# Mutating a nanobody against S100-A1

Target, protein S100-A1: VSQLESAMESLIKVFHTYSSKEGDKYKLSKAELKSLLQGELNDFLSASKDPMVVEKIMSDLDENQDGEVDFQEFVVLVAALTVACNEFFIESMKN

Starting nanobody: QVQLVESGGGLVQAGGSLRLSCAASGFTSLILSMAWYRQAPGKEREWVAAILLSGSRTKYADSVKGRFTISRDNAKNTVYLQMNSLKPEDTAVYYCYVYSRGRYWGQGTQVTVSA

The two are predicted to dock like this:
């Protein structure tokens, strides 16, 4: 198993750890999304200290407006954060 | 329609201070990071400082560490660059940069530091 495959597996497992706790096993409720962001991405997002961040993320990702976030939408968020972090990292390396 | 409005540039003597502001408006997606770049005459544009949405994650180019501070006001979608102990080599056009599912640049604001 390659390093990239392991990273993909970890991403999938994290999503399901939070999505499987209540309701629809394959989607994140707002409460589950909040828990995921606070537990896994708090450093990037300050999700524990700014509840408006969770609301803005839910609104941005919930395209079908069903109040939940599916895995595909979650991956879009992770990709956007990865791009932002990558630019941040690369520019700091050029010093 | 997306707008980045920079302000706070100007002429200042070496050792002085300036505070740049960039107000972001019209974004429909979450703003994930904001940064300042600068370009001196005859030089390539260079990164100066960046801040992630959290506000607790900041990074600085070595040439400005200890002198410049980046911060943001999430309620106003505004990023600031406090520039202290300015040197003539800090003279440049300073550009605001935003990442929000795309890359966005401001028009730039001139900072001139005289000896």
């Amino acid at each position: 198993v390659s390093q990239l495959e392991s990273a993909m597996e970890s991403l999938i497992k994290v999503f399901h750890t939070y999505s499987s706790k209540e309701g629809d096993k394959y989607k994140l409720s707002k409460a589950e999304l909040k828990s995921l962001l606070q537990g896994e991405l708090n450093d990037f997002l300050s999700a524990s200290k700014d509840p408006m961040v969770v609301e803005k993320i839910m609104s941005d990702l919930d395209e079908n407006q069903d109040g939940e976030v599916d895995f595909q939408e979650f991956v879009v968020l992770v990709a956007a954060l990865t791009v932002a972090c990558n630019e941040f990292f690369i520019e700091s390396m050029k010093n | 329609q997306v707008q980045l409005v920079e302000s706070g540039g100007g002429l200042v003597q070496a050792g002085g201070s300036l505070r740049l502001s960039c107000a972001a408006s019209g974004f429909t997606s979450l703003i994930l990071s904001m940064a300042w770049y600068r370009q001196a005459p005859g030089k390539e544009r260079e990164w100066v400082a960046a801040i992630l949405l959290s506000g607790s994650r900041t990074k600085y180019a070595d040439s400005v560490k200890g002198r410049f501070t980046i911060s943001r006001d999430n309620a106003k979608n505004t990023v600031y660059l406090q520039m202290n102990s300015l040197k003539p080599e800090d003279t440049a056009v300073y550009y605001c940069y935003v990442y929000s599912r795309g890359r966005y640049w401001g028009q730039g604001t001139q900072v001139t530091v005289s000896a």

The site was a largely helical surface of the target, with hydrophobic side chains lying among acidic ones. The starting nanobody touched it through all three CDR loops, forming salt bridges to target Asp43, Asp60 and Glu87. Residues are numbered sequentially along each chain rather than by an antibody scheme.

All structures and changes in binding were predicted computationally, and none was confirmed by measurement. Each round mutated the running best nanobody and was compared with it.

## Round 1: Leu32Phe and Arg101Tyr

The short version for Leu32Phe with Arg101Tyr: likely better binding. In CDR1, Leu32 had packed only on target Ala80, whereas Phe32 also reached Leu77 and Leu81. In CDR3, Tyr101 replaced the salt bridge to target Asp60 with a hydrogen bond and packed on target Asp60, Val76 and Ala80. Both rings plausibly covered more hydrophobic surface, and the pair became the running best.

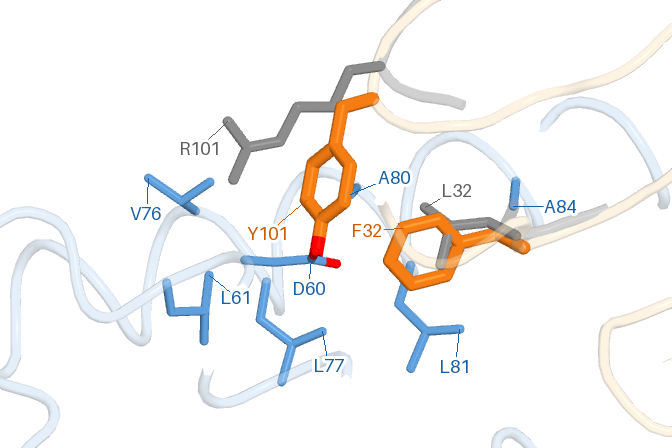
Leu32Phe and Arg101Tyr near target Asp60, Val76, Leu77, Ala80 and Leu81, with old side chains gray, new ones orange and target residues blue. Dashes in these pictures mark polar contacts in a single prediction; the text counts only contacts that most of the models share.

## Round 2: Leu30Ile and Arg57Tyr

The predicted effect of Leu30Ile and Arg57Tyr on binding was neutral. Ile30 in CDR1 traded target Lys56 for Val53 while staying on Ile57. Tyr57 in CDR2 lost the salt bridge to target Asp43 but packed on Asp43 and Phe44. The running best was unchanged.

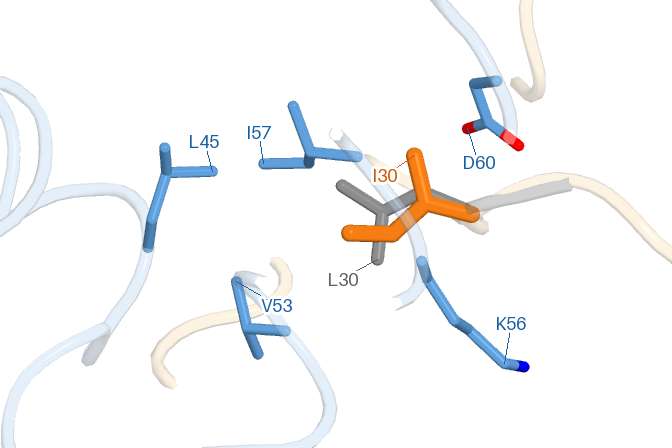
Leu30Ile beside target Val53, Lys56 and Ile57.

## Round 3: Arg57Tyr and Tyr101Arg

The Arg57Tyr/Tyr101Arg variant's modelled grip was far looser than before. No reliable pose emerged, so its contacts could not be interpreted. Because Tyr57 had been tolerated in round 2, losing Tyr101 was the likelier cause. The variant was discarded.

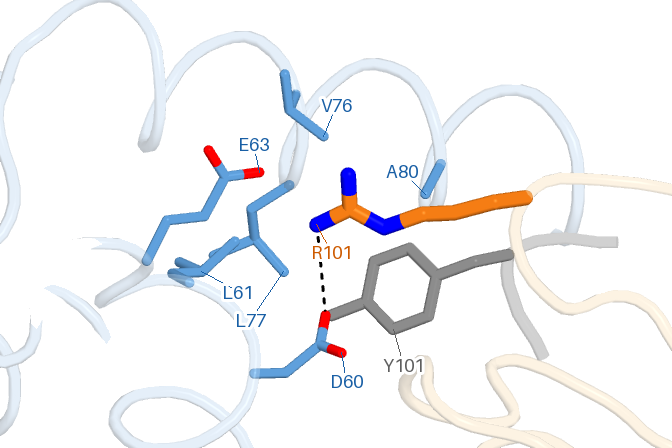
Tyr101Arg with target Asp60, Leu61, Val76 and Ala80.

## Round 4: Leu30Ile and Ser33Leu

Given Leu30Ile and Ser33Leu, predicted binding rose. Ile30 added target Val53 to its contacts with Lys56 and Ile57. Ser33 in CDR1 had only grazed target Ala84, while Leu33 packed on target Phe88, a suitable partner for a nonpolar side chain. Binder residues Phe32, Leu52 and Arg57 lost some packing. Both mutations were carried forward, although neither was tested alone.

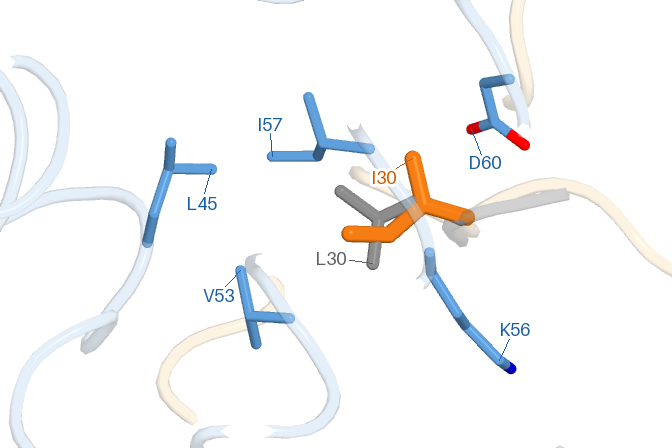
Leu30Ile among target Leu45, Val53, Lys56, Ile57 and Asp60.

## Round 5: Arg57Asp and Tyr99Ile

The short version for Arg57Asp with Tyr99Ile: binding was expected to improve. Binder Arg57 by now lay against target Phe88, as did its replacement, so the contacts did not explain any benefit from reversing the charge. Ile99 in CDR3 kept target Val83 and Ala84 and exchanged Ala80 for Glu87. Binder Leu33, Leu52 and Tyr101 gained packing on target Ala84, Phe89 and Leu61, respectively, suggesting a closer overall fit. This became the running best.

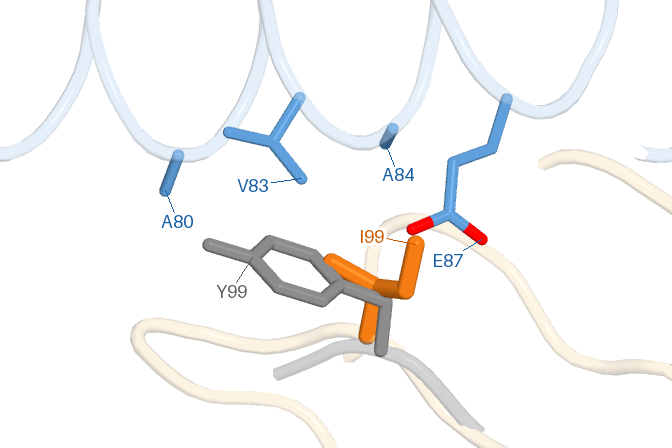
Tyr99Ile beside target Ala80, Val83, Ala84 and Glu87.

## Round 6: Thr28Tyr, Ser29Tyr and Ser100Phe

The computed effect of Thr28Tyr, Ser29Tyr and Ser100Phe was strongly detrimental. All three original residues had been marginal to the interface. Both new CDR1 tyrosines packed on target Asp60, with Tyr29 also reaching target Lys56 and Ser59, while Phe100 in CDR3 remained peripheral. Binder Tyr101 lost its hydrogen bond to Asp60, possibly through crowding. None was kept.

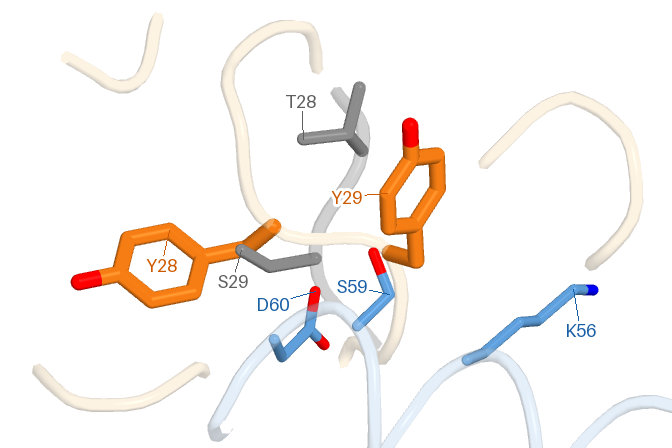
Thr28Tyr and Ser29Tyr near target Lys56, Ser59 and Asp60.

## Round 7: Ser54Asn and Ser100Asn

The Ser54Asn/Ser100Asn variant's predicted grip was about the same as before. Ser54 in CDR2 had made little contact, whereas Asn54 hydrogen-bonded to the backbone of target Asp43. Asn100, like the serine, only brushed target Ala80, and binder Leu52 lost target Phe89. The running best stood.

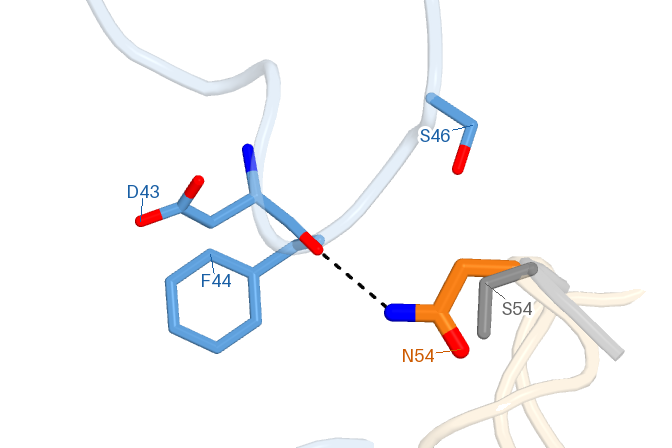
Ser54Asn near target Asp43, Phe44 and Ser46.

## Round 8: Phe32Leu and Ile99Leu

With Phe32Leu and Ile99Leu, modelled binding dropped. Leu32 kept target Ala80 and Leu81 and picked up Ala84, but lacked the ring's contacts with Leu45 and Leu77. Leu99 lost target Glu87. New contacts from binder Trp47 and Lys59 apparently did not compensate, and both mutations were set aside.

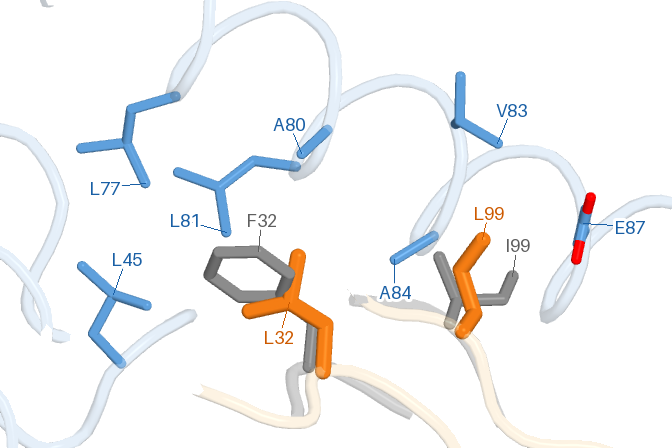
Phe32Leu and Ile99Leu with target Leu45, Leu77, Ala80, Val83 and Glu87.

## Round 9: Leu52Tyr and Lys59His

The short version for Leu52Tyr with Lys59His, both in CDR2: likely much worse binding. Leu52 had packed on target Phe88 and Phe89. Tyr52 left Phe89 for target Ala84 and Cys85, hydrogen-bonding to the Ala84 backbone. His59 made no stable contact where the lysine had lain on target Phe88 and Met93. Binder Arg103 also lost its salt bridge to target Glu87, hinting at a wider shift. The pair was rejected.

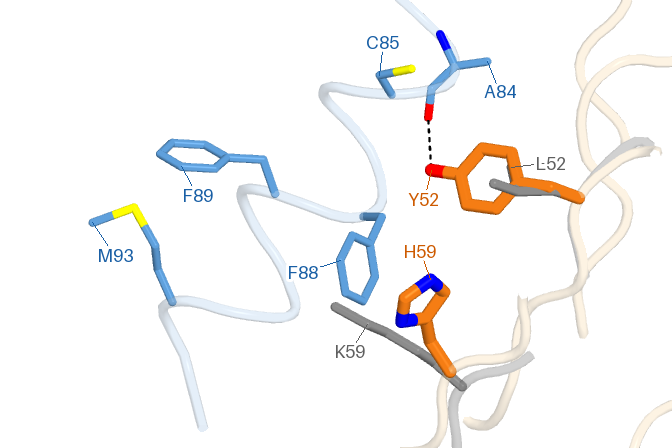
Leu52Tyr and Lys59His near target Ala84, Cys85, Phe88, Phe89 and Met93.

## Round 10: Leu53Ala, Ser54Asn and Arg103Lys

The predicted effect of Leu53Ala, Ser54Asn and Arg103Lys was favorable. Ala53 in CDR2 gave up packing on target Leu45 and Val53. Asn54 again bonded to the backbone of target Asp43, and now also packed on target Phe44 and formed a backbone-to-backbone hydrogen bond with it. The smaller neighbor may have let the loop settle closer than in round 7.

Lys103 in CDR3 preserved the salt bridge to target Glu87, and binder framework residue Asn77 gained a hydrogen bond to target Lys56. All three mutations joined the running best.

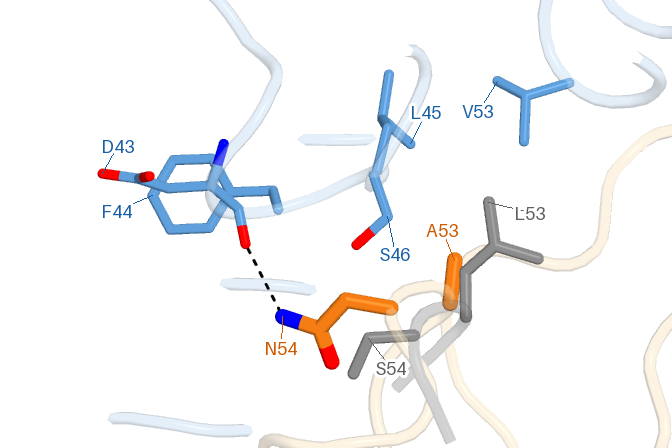
Leu53Ala and Ser54Asn beside target Asp43, Phe44, Leu45 and Val53.

## Round 11: Phe32Leu and Ser100Ala

The Phe32Leu/Ser100Ala variant's computed grip was looser than before. Leu32 again fell short of target Leu45 and Leu77, and binder Ile99 lost target Val83. Ala100 was as peripheral as the serine, making the missing ring the more plausible cause. Neither mutation was retained.

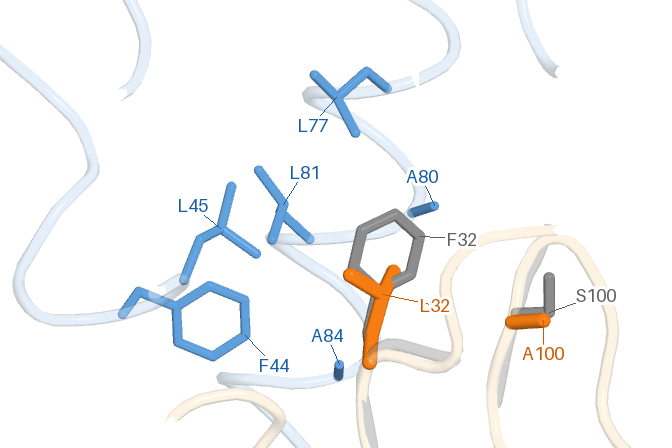
Phe32Leu and Ser100Ala with target Leu45, Leu77, Ala80 and Leu81.

## Round 12: Phe32Leu and Ala50Val

Given Phe32Leu and Ala50Val, predicted binding fell. Val50 in CDR2 packed on target Phe88 just as alanine had, while Leu32 lost the same target leucines as before. Similar outcomes with different partner mutations strengthened the inference that binder Phe32 mattered. The running best was kept.

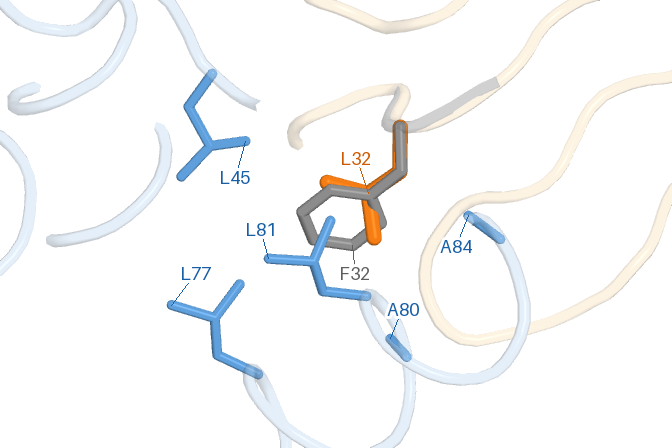
Phe32Leu among target Leu45, Leu77, Ala80, Leu81 and Ala84.

## Round 13: Ile30Val and Tyr101Arg

The short version for Ile30Val with Tyr101Arg: binding was expected to be much weaker. Val30 traded target Val53 for Lys56 and lost its backbone hydrogen bond to target Asp60. Arg101 formed salt bridges with target Asp60 and Glu73 but gave up all the tyrosine's packing, including target Leu61, Val76 and Ala80. Charge pairing appeared a poor substitute for covering that patch, and the variant was dropped.

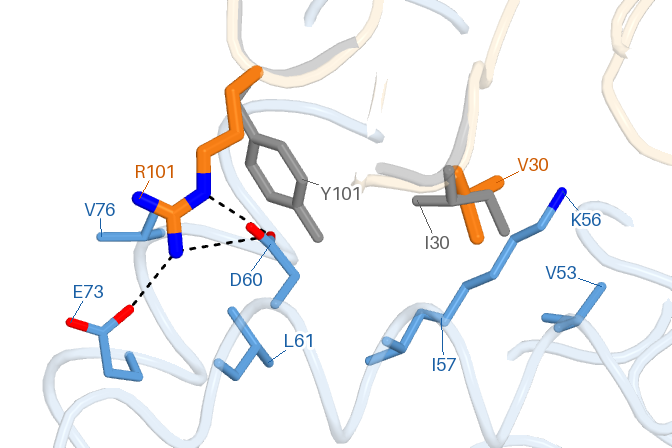
Ile30Val and Tyr101Arg near target Val53, Ile57, Asp60, Leu61, Glu73 and Val76.

## Round 14: Leu52Tyr and Asp57Gly

The modelled effect of Leu52Tyr and Asp57Gly was strongly detrimental. Tyr52 again exchanged target Phe89 for Cys85, and Gly57, having no side chain, lost target Phe88. Binder Asn54 came away from target Phe44. Together with round 9, this suggested that tyrosine was too bulky for binder position 52. The running best remained.

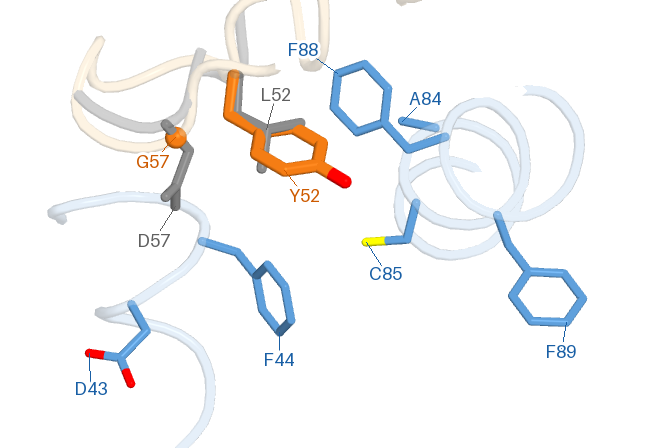
Leu52Tyr and Asp57Gly with target Phe44, Cys85, Phe88 and Phe89.

## Round 15: Ile30Leu, Phe32Leu and Asn54Ser

The Ile30Leu/Phe32Leu/Asn54Ser variant's predicted grip was far looser than before. Leu30 lay on target Lys56 instead of Val53, Leu32 lost target Leu45 and Leu77, and Ser54 lost the hydrogen bonds to the target backbone at Asp43 and Phe44. The decline exceeded those of the other Phe32Leu variants, so the additional reversions probably contributed. None was adopted.

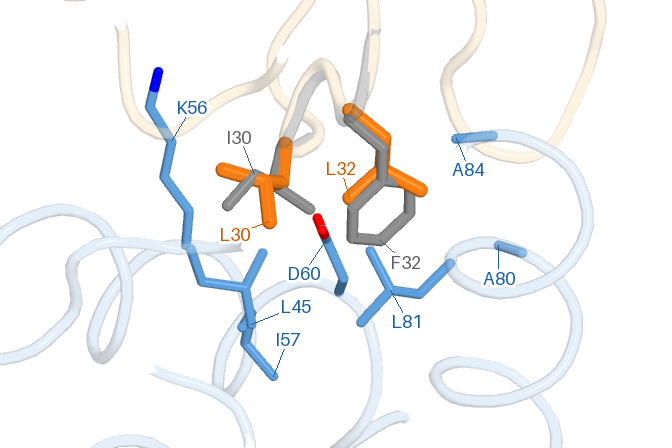
Ile30Leu and Phe32Leu near target Leu45, Lys56, Ile57, Ala80 and Leu81.

## Round 16: Ser100Asp and Tyr101Leu

With Ser100Asp and Tyr101Leu, computed binding dropped sharply. Asp100 stayed at the margin, though it added negative charge near an acidic surface. Leu101 packed only on target Asp60, without the hydrogen bond or the reach to target Leu61, Val76 and Ala80. Hydrophobicity alone seemed insufficient at this position, and the pair was discarded.

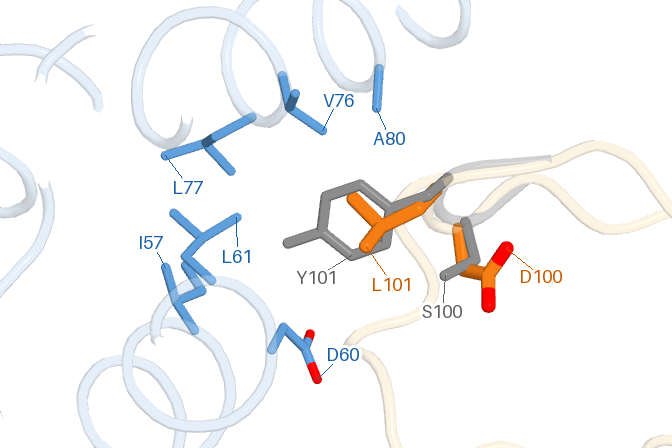
Ser100Asp and Tyr101Leu beside target Asp60, Leu61, Val76 and Ala80.

## Round 17: Ala50Ile and Ile51Lys

The short version for Ala50Ile with Ile51Lys: likely worse binding. Ile50 added target Glu91 to its Phe88 contact, while CDR2 position 51 scarcely met the target as either residue. Binder Leu52 lost target Phe89, and binder Asn54 shifted its hydrogen bonding from target Asp43 and Phe44 to Ser46. The mutations may have displaced the loop, and they were not kept.

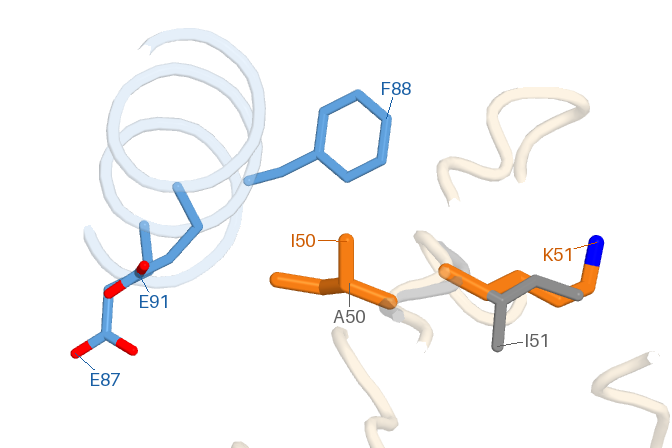
Ala50Ile and Ile51Lys near target Glu87, Phe88 and Glu91.

## The final design

The overall best came from round 10 and carried Leu30Ile, Leu32Phe, Ser33Leu, Leu53Ala, Ser54Asn, Arg57Asp, Tyr99Ile, Arg101Tyr and Arg103Lys. It was predicted to bind far better than the starting nanobody, with a confidently modelled interface.

Final nanobody: QVQLVESGGGLVQAGGSLRLSCAASGFTSIIFLMAWYRQAPGKEREWVAAILANGSDTKYADSVKGRFTISRDNAKNTVYLQMNSLKPEDTAVYYCYVISYGKYWGQGTQVTVSA

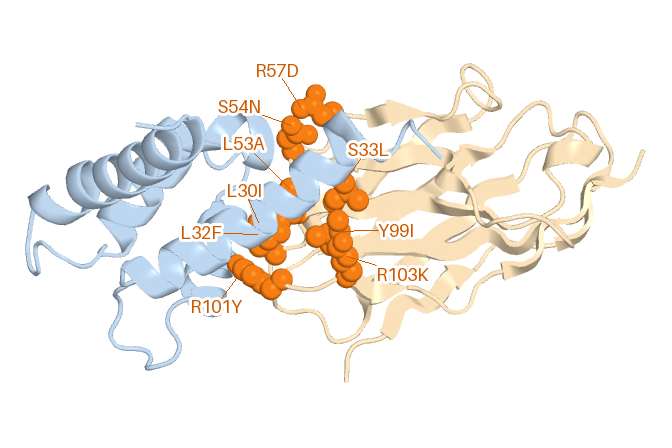
The final complex, with the target pale blue, the binder pale orange and side chains that differ from the start as orange spheres.

## What the predictions favor

Mutations were always tested together, so preferences at single positions are inferences. The best supported were two aromatic binder residues. Phe32 spanned target Leu45, Leu77, Ala80 and Leu81, while Tyr101 covered target Leu61, Val76 and Ala80 and hydrogen-bonded to Asp60.

Around them, the predictions favored aliphatic binder side chains: Ile30 on target Val53 and Ile57, Leu33 on Ala84 and Phe88, Leu52 on Phe88 and Phe89, and Ile99 on Val83, Ala84 and Glu87. Polar contacts completed the interface. Binder Asn54, next to a small Ala53, bonded to the target backbone at Asp43 and Phe44, and binder Tyr97 and Lys103 engaged target Glu87.

On the binder, the predictions argued against leucine at 32, arginine or leucine at 101, tyrosine at 52, and probably added bulk at 28, 29 and 50. No substitution at 100 created a substantial contact. Overall, they favored well-fitted coverage of the target's hydrophobic surface, edged by hydrogen bonds, over extra salt bridges.